Engineer: What surface does the binder cover on our target, the Smr domain-containing protein from Suillus?

Target: MEEHFKQSQEAFARDERALAKQLSLKGQEHKANMVRLDKVASTKIFQENNQGLMPDTVDLHGLFVPEAKIYFGNAVRGARDCGELSLHVIVGRGNHSENNIARIKPAIQEYGRSLGLDVGVDPFNNGCLVVSLDPS

Starting minibinder, 91 residues: SMSYYEKALEEIKESDDPEIKKLFEKILNKIKDSLPEPTKNRIIRYIILILKAEKQGKEEQKRKIARKLAEILRENGLTKEAEELEKLFGV

Predicted starting complex, target first:
Amino acid sequence: MEEHFKQSQEAFARDERALAKQLSLKGQEHKANMVRLDKVASTKIFQENNQGLMPDTVDLHGLFVPEAKIYFGNAVRGARDCGELSLHVIVGRGNHSENNIARIKPAIQEYGRSLGLDVGVDPFNNGCLVVSLDPS
Amino acid sequence: SMSYYEKALEEIKESDDPEIKKLFEKILNKIKDSLPEPTKNRIIRYIILILKAEKQGKEEQKRKIARKLAEILRENGLTKEAEELEKLFGV
Repeated sequence: MEEHFKQSQEAFARDERALAKQLSLKGQEHKANMVRLDKVASTKIFQENNQGLMPDTVDLHGLFVPEAKIYFGNAVRGARDCGELSLHVIVGRGNHSENNIARIKPAIQEYGRSLGLDVGVDPFNNGCLVVSLDPS
Repeated sequence: SMSYYEKALEEIKESDDPEIKKLFEKILNKIKDSLPEPTKNRIIRYIILILKAEKQGKEEQKRKIARKLAEILRENGLTKEAEELEKLFGV
């Protein structure tokens, strides 16, 4: 009887470890799918928000930070190629607000300055950054 | 809060140059009801850039911005205003 319990406990423990591994692998797959979906969503948001904007303006609000940085870099290059002397970057108000997405304003400020860009806040619109594009 | 138009009027009032004030008020009045909002905002942003360069005494930067604004004004049918701008800023 006691030996029978030990064998049963060992079988249950093996099943628990197998289940935990399977749940971990499914968790990793779920995370990868969420990252992929975040990129797709950011692409759609960016396209919708930037239709009809002038070449001196880009709208990054509502994006996830990694995608916002990519689109910001592309927008800086595009505005320079068009001869613009400033880029106005809509980042939203950035309250502690709605999701961690509200981190865009400080993230773009820091990223732009790390690229050597002059990044300020629009004194007339706290939801907008102004990037000087006057290289000399 | 204020529209870009109202903010530009405040910046214009702070300029000490009456010729600059007169020209920019004229431009703002002409575009107010005649151009699409994105186009108006682009012109207004360049007006604000010139006024900031004027306050900072950055003469070369001011002339560069004025050349760009004159180009934008011509693209939008404001050729006489572009010529006035070029004459006023020496570009």

Analyst: A patch made mostly of loops, with a few strand positions and a little helix, mixing charged and nonpolar side chains. The structures and effects we discuss are a model's predictions, plausible but not verified by experiment.

Engineer: Each step starts from the best design so far, the parent sequence. Would the replacement K7R strengthen how the binder grips the target?

Analyst: No, it is predicted to weaken the grip. Arginine keeps the positive charge in helix 1 but spreads it over a broader tip. Neither the starting design nor this variant has a reliable placement on the target, so contacts cannot explain the loss.

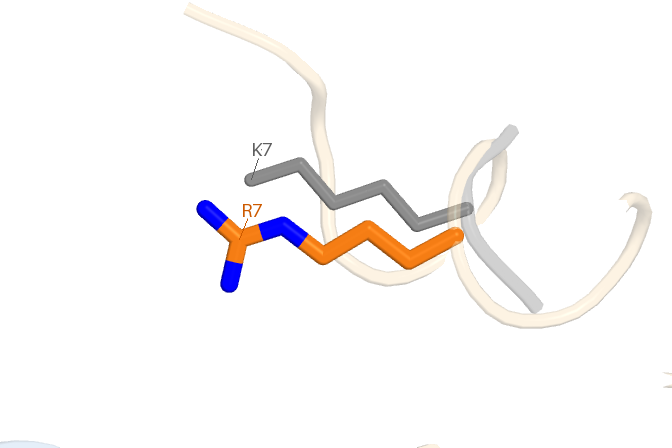
K7R, with the old binder laid onto the new pose, the old side chain gray and the new orange; target residues, blue in close-ups, are too distant to appear. These views use one predicted model apiece and draw its polar contacts as dashes; the text counts only contacts that most of the models share.

Engineer: Verdict on Y4W, R45Q and Q61R?

Analyst: Detrimental, as modelled. Helix 1 gets a larger ring, helix 3 loses a positive charge and helix 4 gains one. The binder still has no dependable pose.

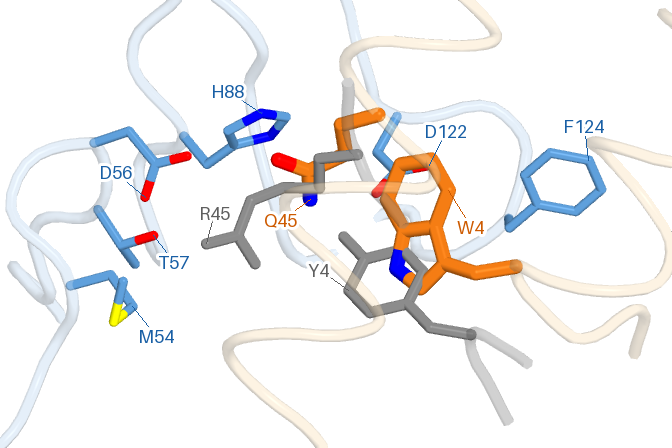
R45Q and Y4W, with target M54, D56, T57, H88, D122 and F124.

Engineer: Is the variant with K7I, K52Y and Q61N worse at binding than the parent sequence?

Analyst: Yes, it is predicted to be worse. Lysines in helices 1 and 3 become uncharged, more hydrophobic residues, and an amide side chain in helix 4 shortens. With the placement uncertain, the cause stays open.

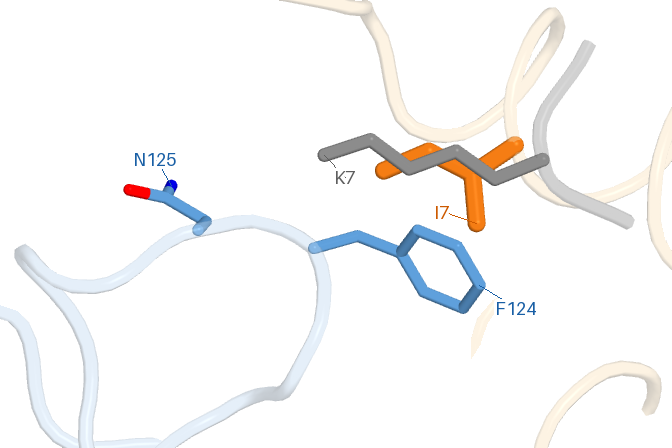
K7I, with target F124 and N125.

Engineer: Quick question: do E11A, L49M and K68R make it bind better?

Analyst: No, it is expected to bind worse. This step removes an acid from helix 1, makes a nonpolar side chain in helix 3 more flexible and exchanges basic residues in helix 4. No trustworthy interface emerges.

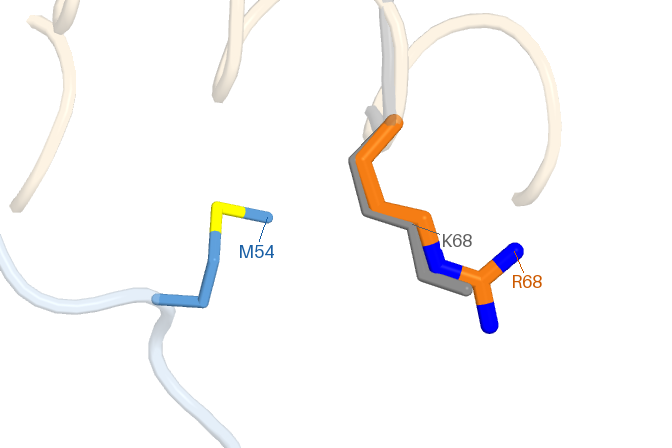
K68R, with target M54 and the old binder laid onto the new pose.

Engineer: Suppose someone swaps in R42K, R45K and E54G. Is that an upgrade?

Analyst: No, a predicted downgrade. All are in helix 3. Lysine offers fewer hydrogen bond donors than arginine, and glycine tends to loosen a helix, but without a settled pose those are only possible reasons.

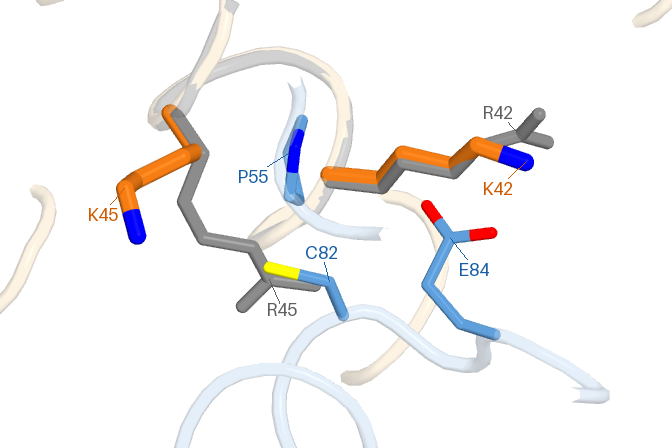
R42K and R45K, with target P55, C82 and E84 and the old binder laid onto the new pose.

Engineer: Do E11D, P38L and R45I weaken or strengthen the association?

Analyst: They weaken it, by prediction. The acid in helix 1 shortens, while helix 3 trades a rigid proline and a charged arginine for greasy side chains. Where this variant sits is unclear.

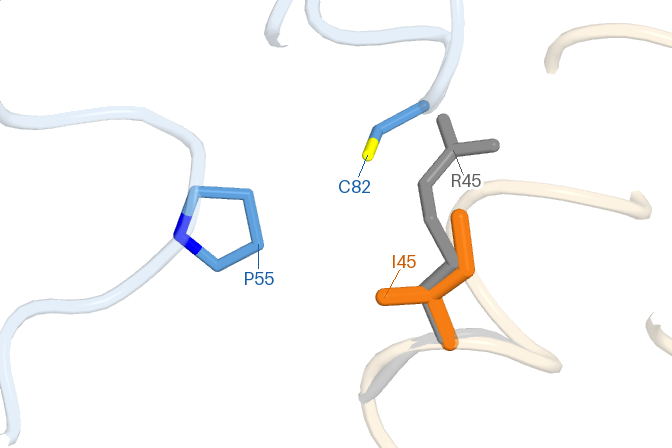
R45I, with target P55 and C82 and the old binder laid onto the new pose.

Engineer: Would K7M with R45Y strengthen the grip?

Analyst: No, the computed grip weakens. Helices 1 and 3 each give up a positive charge for a side chain suited to packing, yet the binder finds no definite place to pack.

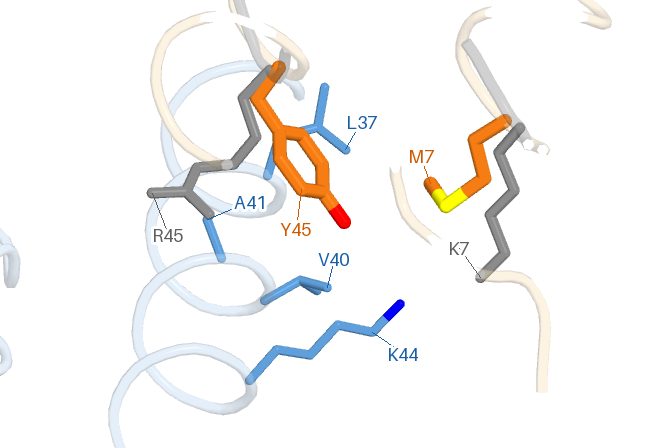
R45Y and K7M, with target L37, V40, A41 and K44 and the old binder laid onto the new pose.

Engineer: Verdict on R45H alone?

Analyst: Detrimental, the prediction says, again with no reliable pose. Histidine is shorter than arginine and mostly neutral. Every variant that replaces binder R45 has fared worse, which suggests arginine's reach and charged tip matter, though only this step isolates the position. The starting design remains the parent sequence.

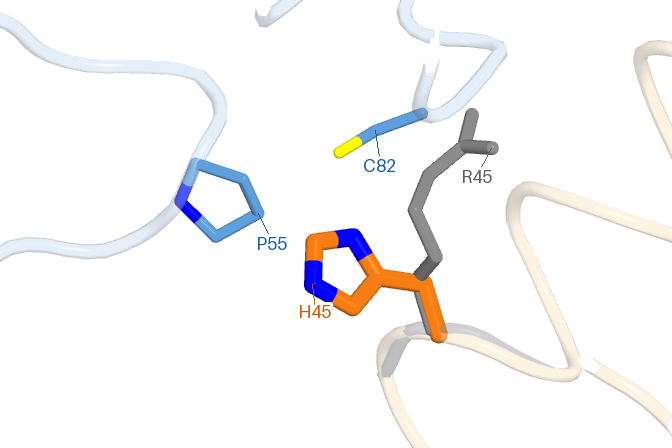
R45H, with target P55 and C82 and the old binder laid onto the new pose.

Engineer: Is the T39V variant worse at binding than the parent sequence?

Analyst: No, it is predicted to be better, and the binder now takes a defined pose. Valine resembles threonine in shape, with a methyl in place of the hydroxyl. From helix 3, V39 rests against target M54, and a fully nonpolar side chain probably suits that methionine better. T39V is carried forward.

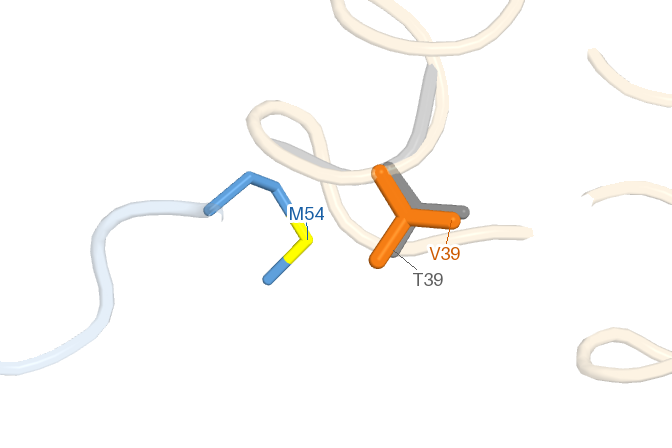
T39V, with target M54.

Engineer: Do R42Y and Q61K make it bind better?

Analyst: Yes, predicted binding goes up a great deal. In helix 3, R42 lies against target M54, P55 and D56 and forms a salt bridge with target E84. Y42 keeps that packing, extends it to E84 and trades the salt bridge for a hydrogen bond. A ring tipped with a hydroxyl plausibly suits this partly nonpolar, partly acidic patch.

In helix 4, Q61 only grazes target D134, and K61 grazes target D134 and S136. The contacts point toward the tyrosine, but the replacements arrive together, so neither can take the credit alone. Both join the parent sequence.

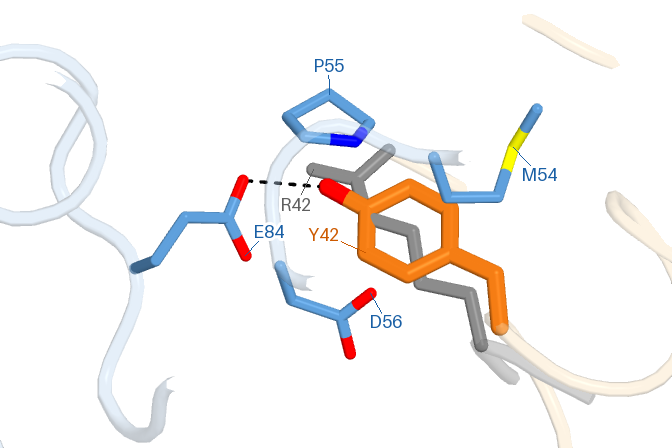
R42Y, with target M54, P55, D56 and E84.

Engineer: Suppose P38M and K61F go in. Is that an upgrade?

Analyst: No, a large predicted downgrade. In the parent sequence, P38 in helix 3 leans on target M54 and K61 brushes target D134 and S136; the variant has no dependable pose at all. Losing proline may alter the local backbone, and phenylalanine may be a poor neighbor for those polar residues. Either could be responsible, and neither is kept.

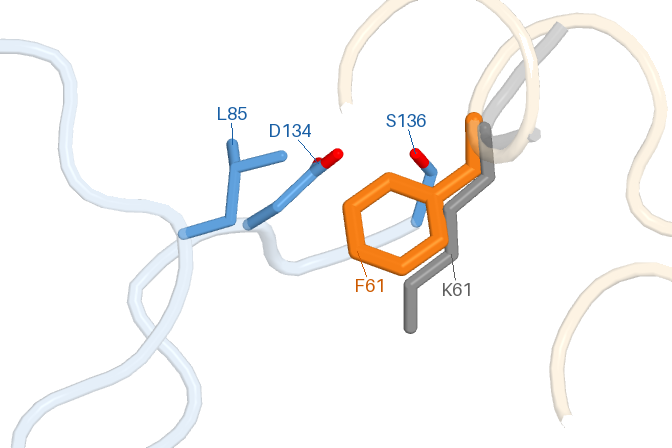
K61F, with target L85, D134 and S136 and the variant laid onto the earlier design's pose.

Engineer: Does K7M by itself weaken or strengthen the association?

Analyst: It weakens the modelled association. Both lysine and methionine lie against target F124, so the contacts do not explain the difference. Lysine may offer something useful beyond its hydrocarbon stem, but charge alone cannot be the whole story, given the earlier K7R result. K7 stays.

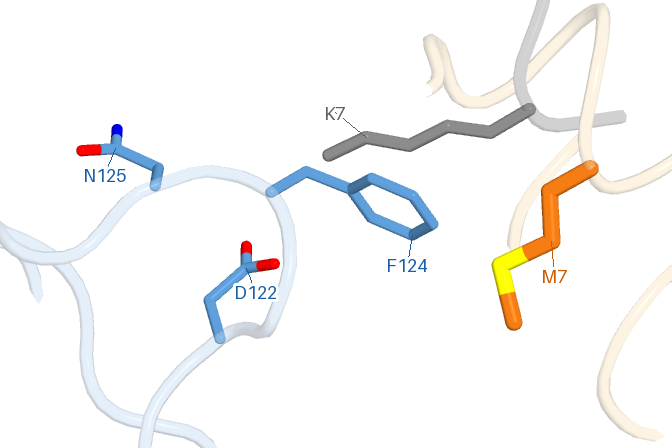
K7M, with target D122, F124 and N125.

Engineer: Would Y4R with K7L strengthen the grip?

Analyst: No, the grip is predicted to weaken. In helix 1, the hydrogen bond from Y4 to target D122 becomes a salt bridge from R4, and L7 meets target F124 as K7 does. Binder K61 also gains packing against target D134. Those contacts look favorable and leave the loss unexplained: a new salt bridge does not guarantee a better design. The parent sequence stands.

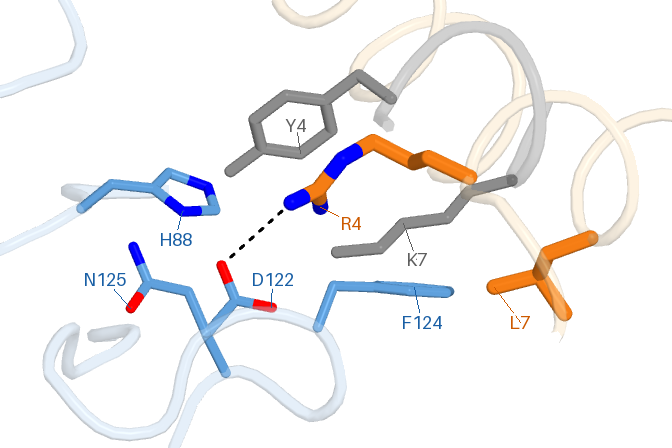
Y4R and K7L, with target H88, D122, F124 and N125.

Engineer: Verdict on L35K and E54I?

Analyst: Beneficial, by prediction. Binder position 35 is in a loop and binder position 54 in helix 3, and neither holds a lasting contact with the target before or after. Elsewhere, binder I48 now settles against target F124. The effect is presumably indirect, perhaps through helix positioning or a more positive charge facing a site rich in acids. Both replacements are carried forward.

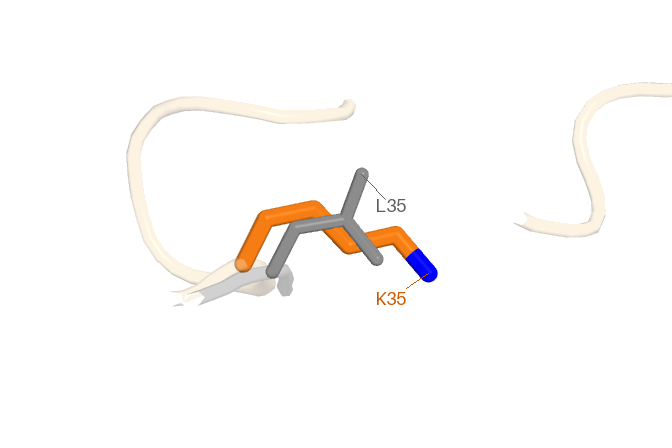
L35K, with no target residue near enough to be drawn.

Engineer: Is the variant with I44Y, L49Y and K64R worse than the parent sequence?

Analyst: No, its computed binding is better. In helix 3, L49 only skims target L85 and S86, whereas Y49 presses against L85 and hydrogen bonds to S86. Tyrosine seems to have both the reach and the mixed chemistry for that pair. Binder position 44, in the same helix, has no steady partner on the target either way. In helix 4, R64 keeps the salt bridge K64 makes with target D134, though not its packing.

The interface also adjusts elsewhere. Binder M2 gains packing with target F124, binder Y4 with target D122, and binder K61 forms a salt bridge with target D134. Binder P38 and I48 ease away from target M54 and F124, respectively. The gain belongs to the set, and all three replacements are kept.

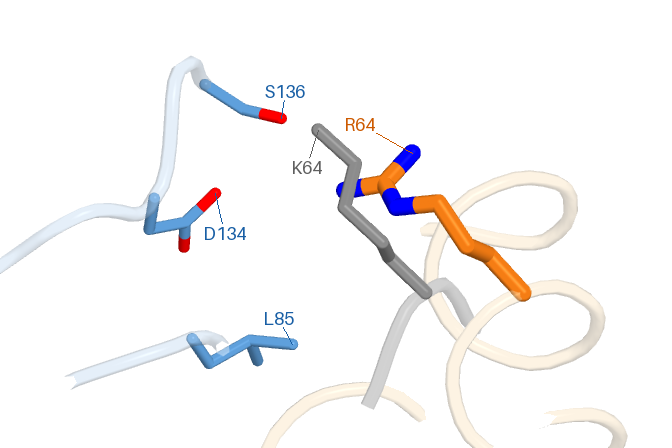
K64R, with target L85, D134 and S136.

Engineer: Suppose someone swaps in R45I, Y49W and K68R. An upgrade?

Analyst: No, a large downgrade in the prediction, and the pose changes. In the parent sequence, R45 forms a salt bridge with target D56 and both packs against and hydrogen bonds to target H88. Binder Y49 holds target L85 and S86, while binder K68 pairs with target E84 and hydrogen bonds to the backbone of target C82.

In the variant, I45 rests on target L53. W49 hydrogen bonds to that residue's backbone and lies against target P55, G78 and C82. R68 packs and forms a salt bridge with target D81, but sits near the like charge of target R77. Isoleucine cannot make arginine's polar links and tryptophan lacks tyrosine's hydroxyl, so the original pose likely loses its anchors, though the blame cannot be divided. None is kept.

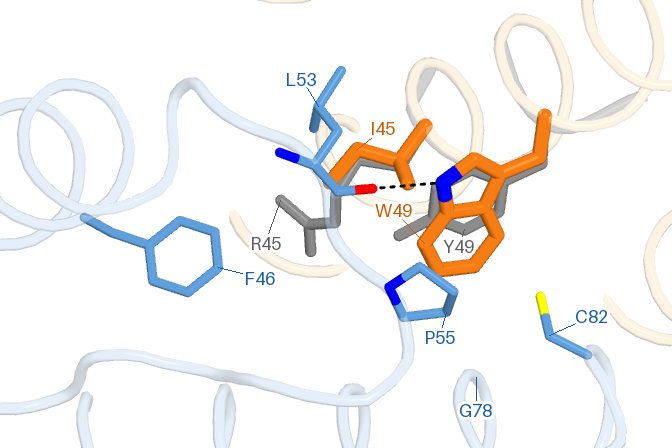
Y49W and R45I, with target F46, L53, P55, G78 and C82 and the old binder laid onto the new pose.

Engineer: Does P38A weaken or strengthen the association?

Analyst: Neither; predicted binding stays about the same. By now P38 only brushes target G52 and M54, and A38 brushes M54, so there seems little to lose. Proline itself appears dispensable in this setting, which cautions against blaming its loss for the result of P38M with K61F. The parent sequence keeps P38.

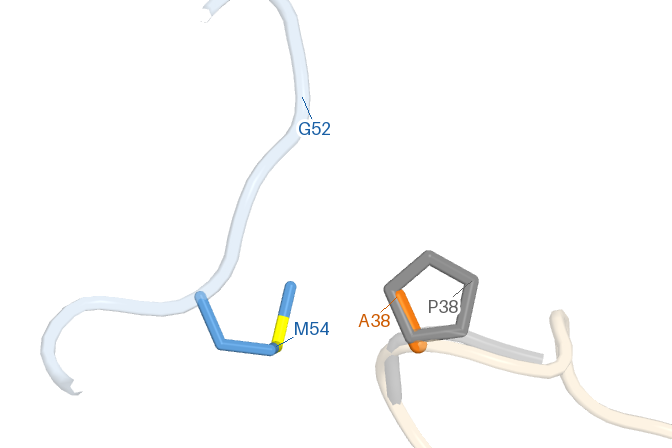
P38A, with target G52 and M54.

Engineer: Which design is best overall?

Analyst: The one carrying L35K, T39V, R42Y, I44Y, L49Y, E54I, Q61K and K64R. It is predicted to bind far better than the start, with a confidently modelled interface.

Final sequence: SMSYYEKALEEIKESDDPEIKKLFEKILNKIKDSKPEPVKNYIYRYIIYILKAIKQGKEEKKRRIARKLAEILRENGLTKEAEELEKLFGV

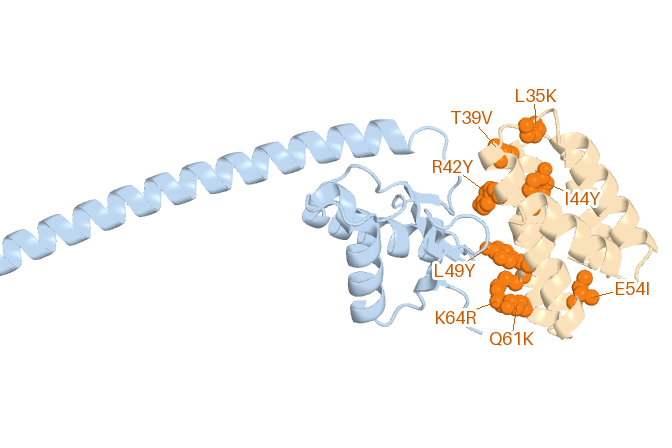
The whole final complex, with the target pale blue, the binder pale orange and side chains that differ from the start as orange spheres.

Engineer: So what does this target want from a binder?

Analyst: In helix 3, the predictions favor a small nonpolar V39 against target M54, and tyrosines that both pack and hydrogen bond: Y42 across target M54, P55, D56 and E84, Y46 at target E84 and L85, and Y49 at target L85 and S86. Nonpolar I65 in helix 4 also covers target L85.

They favor positive side chains facing the target's acids: binder R45 at target D56 and H88, binder K61 and R64 at target D134, and binder K68 at target E84. Near the binder's N terminus, M2, Y4 and K7 gather on target F124, with Y4 also hydrogen bonding to target D122. The roles of binder M2, Y46 and I65 rest on contacts alone, since no step varies them.

The predictions disfavor replacing binder K7 or R45. They also warn against putting hydrophobic side chains where basic ones face acids, a feature of both large losses, although each of those steps includes other replacements.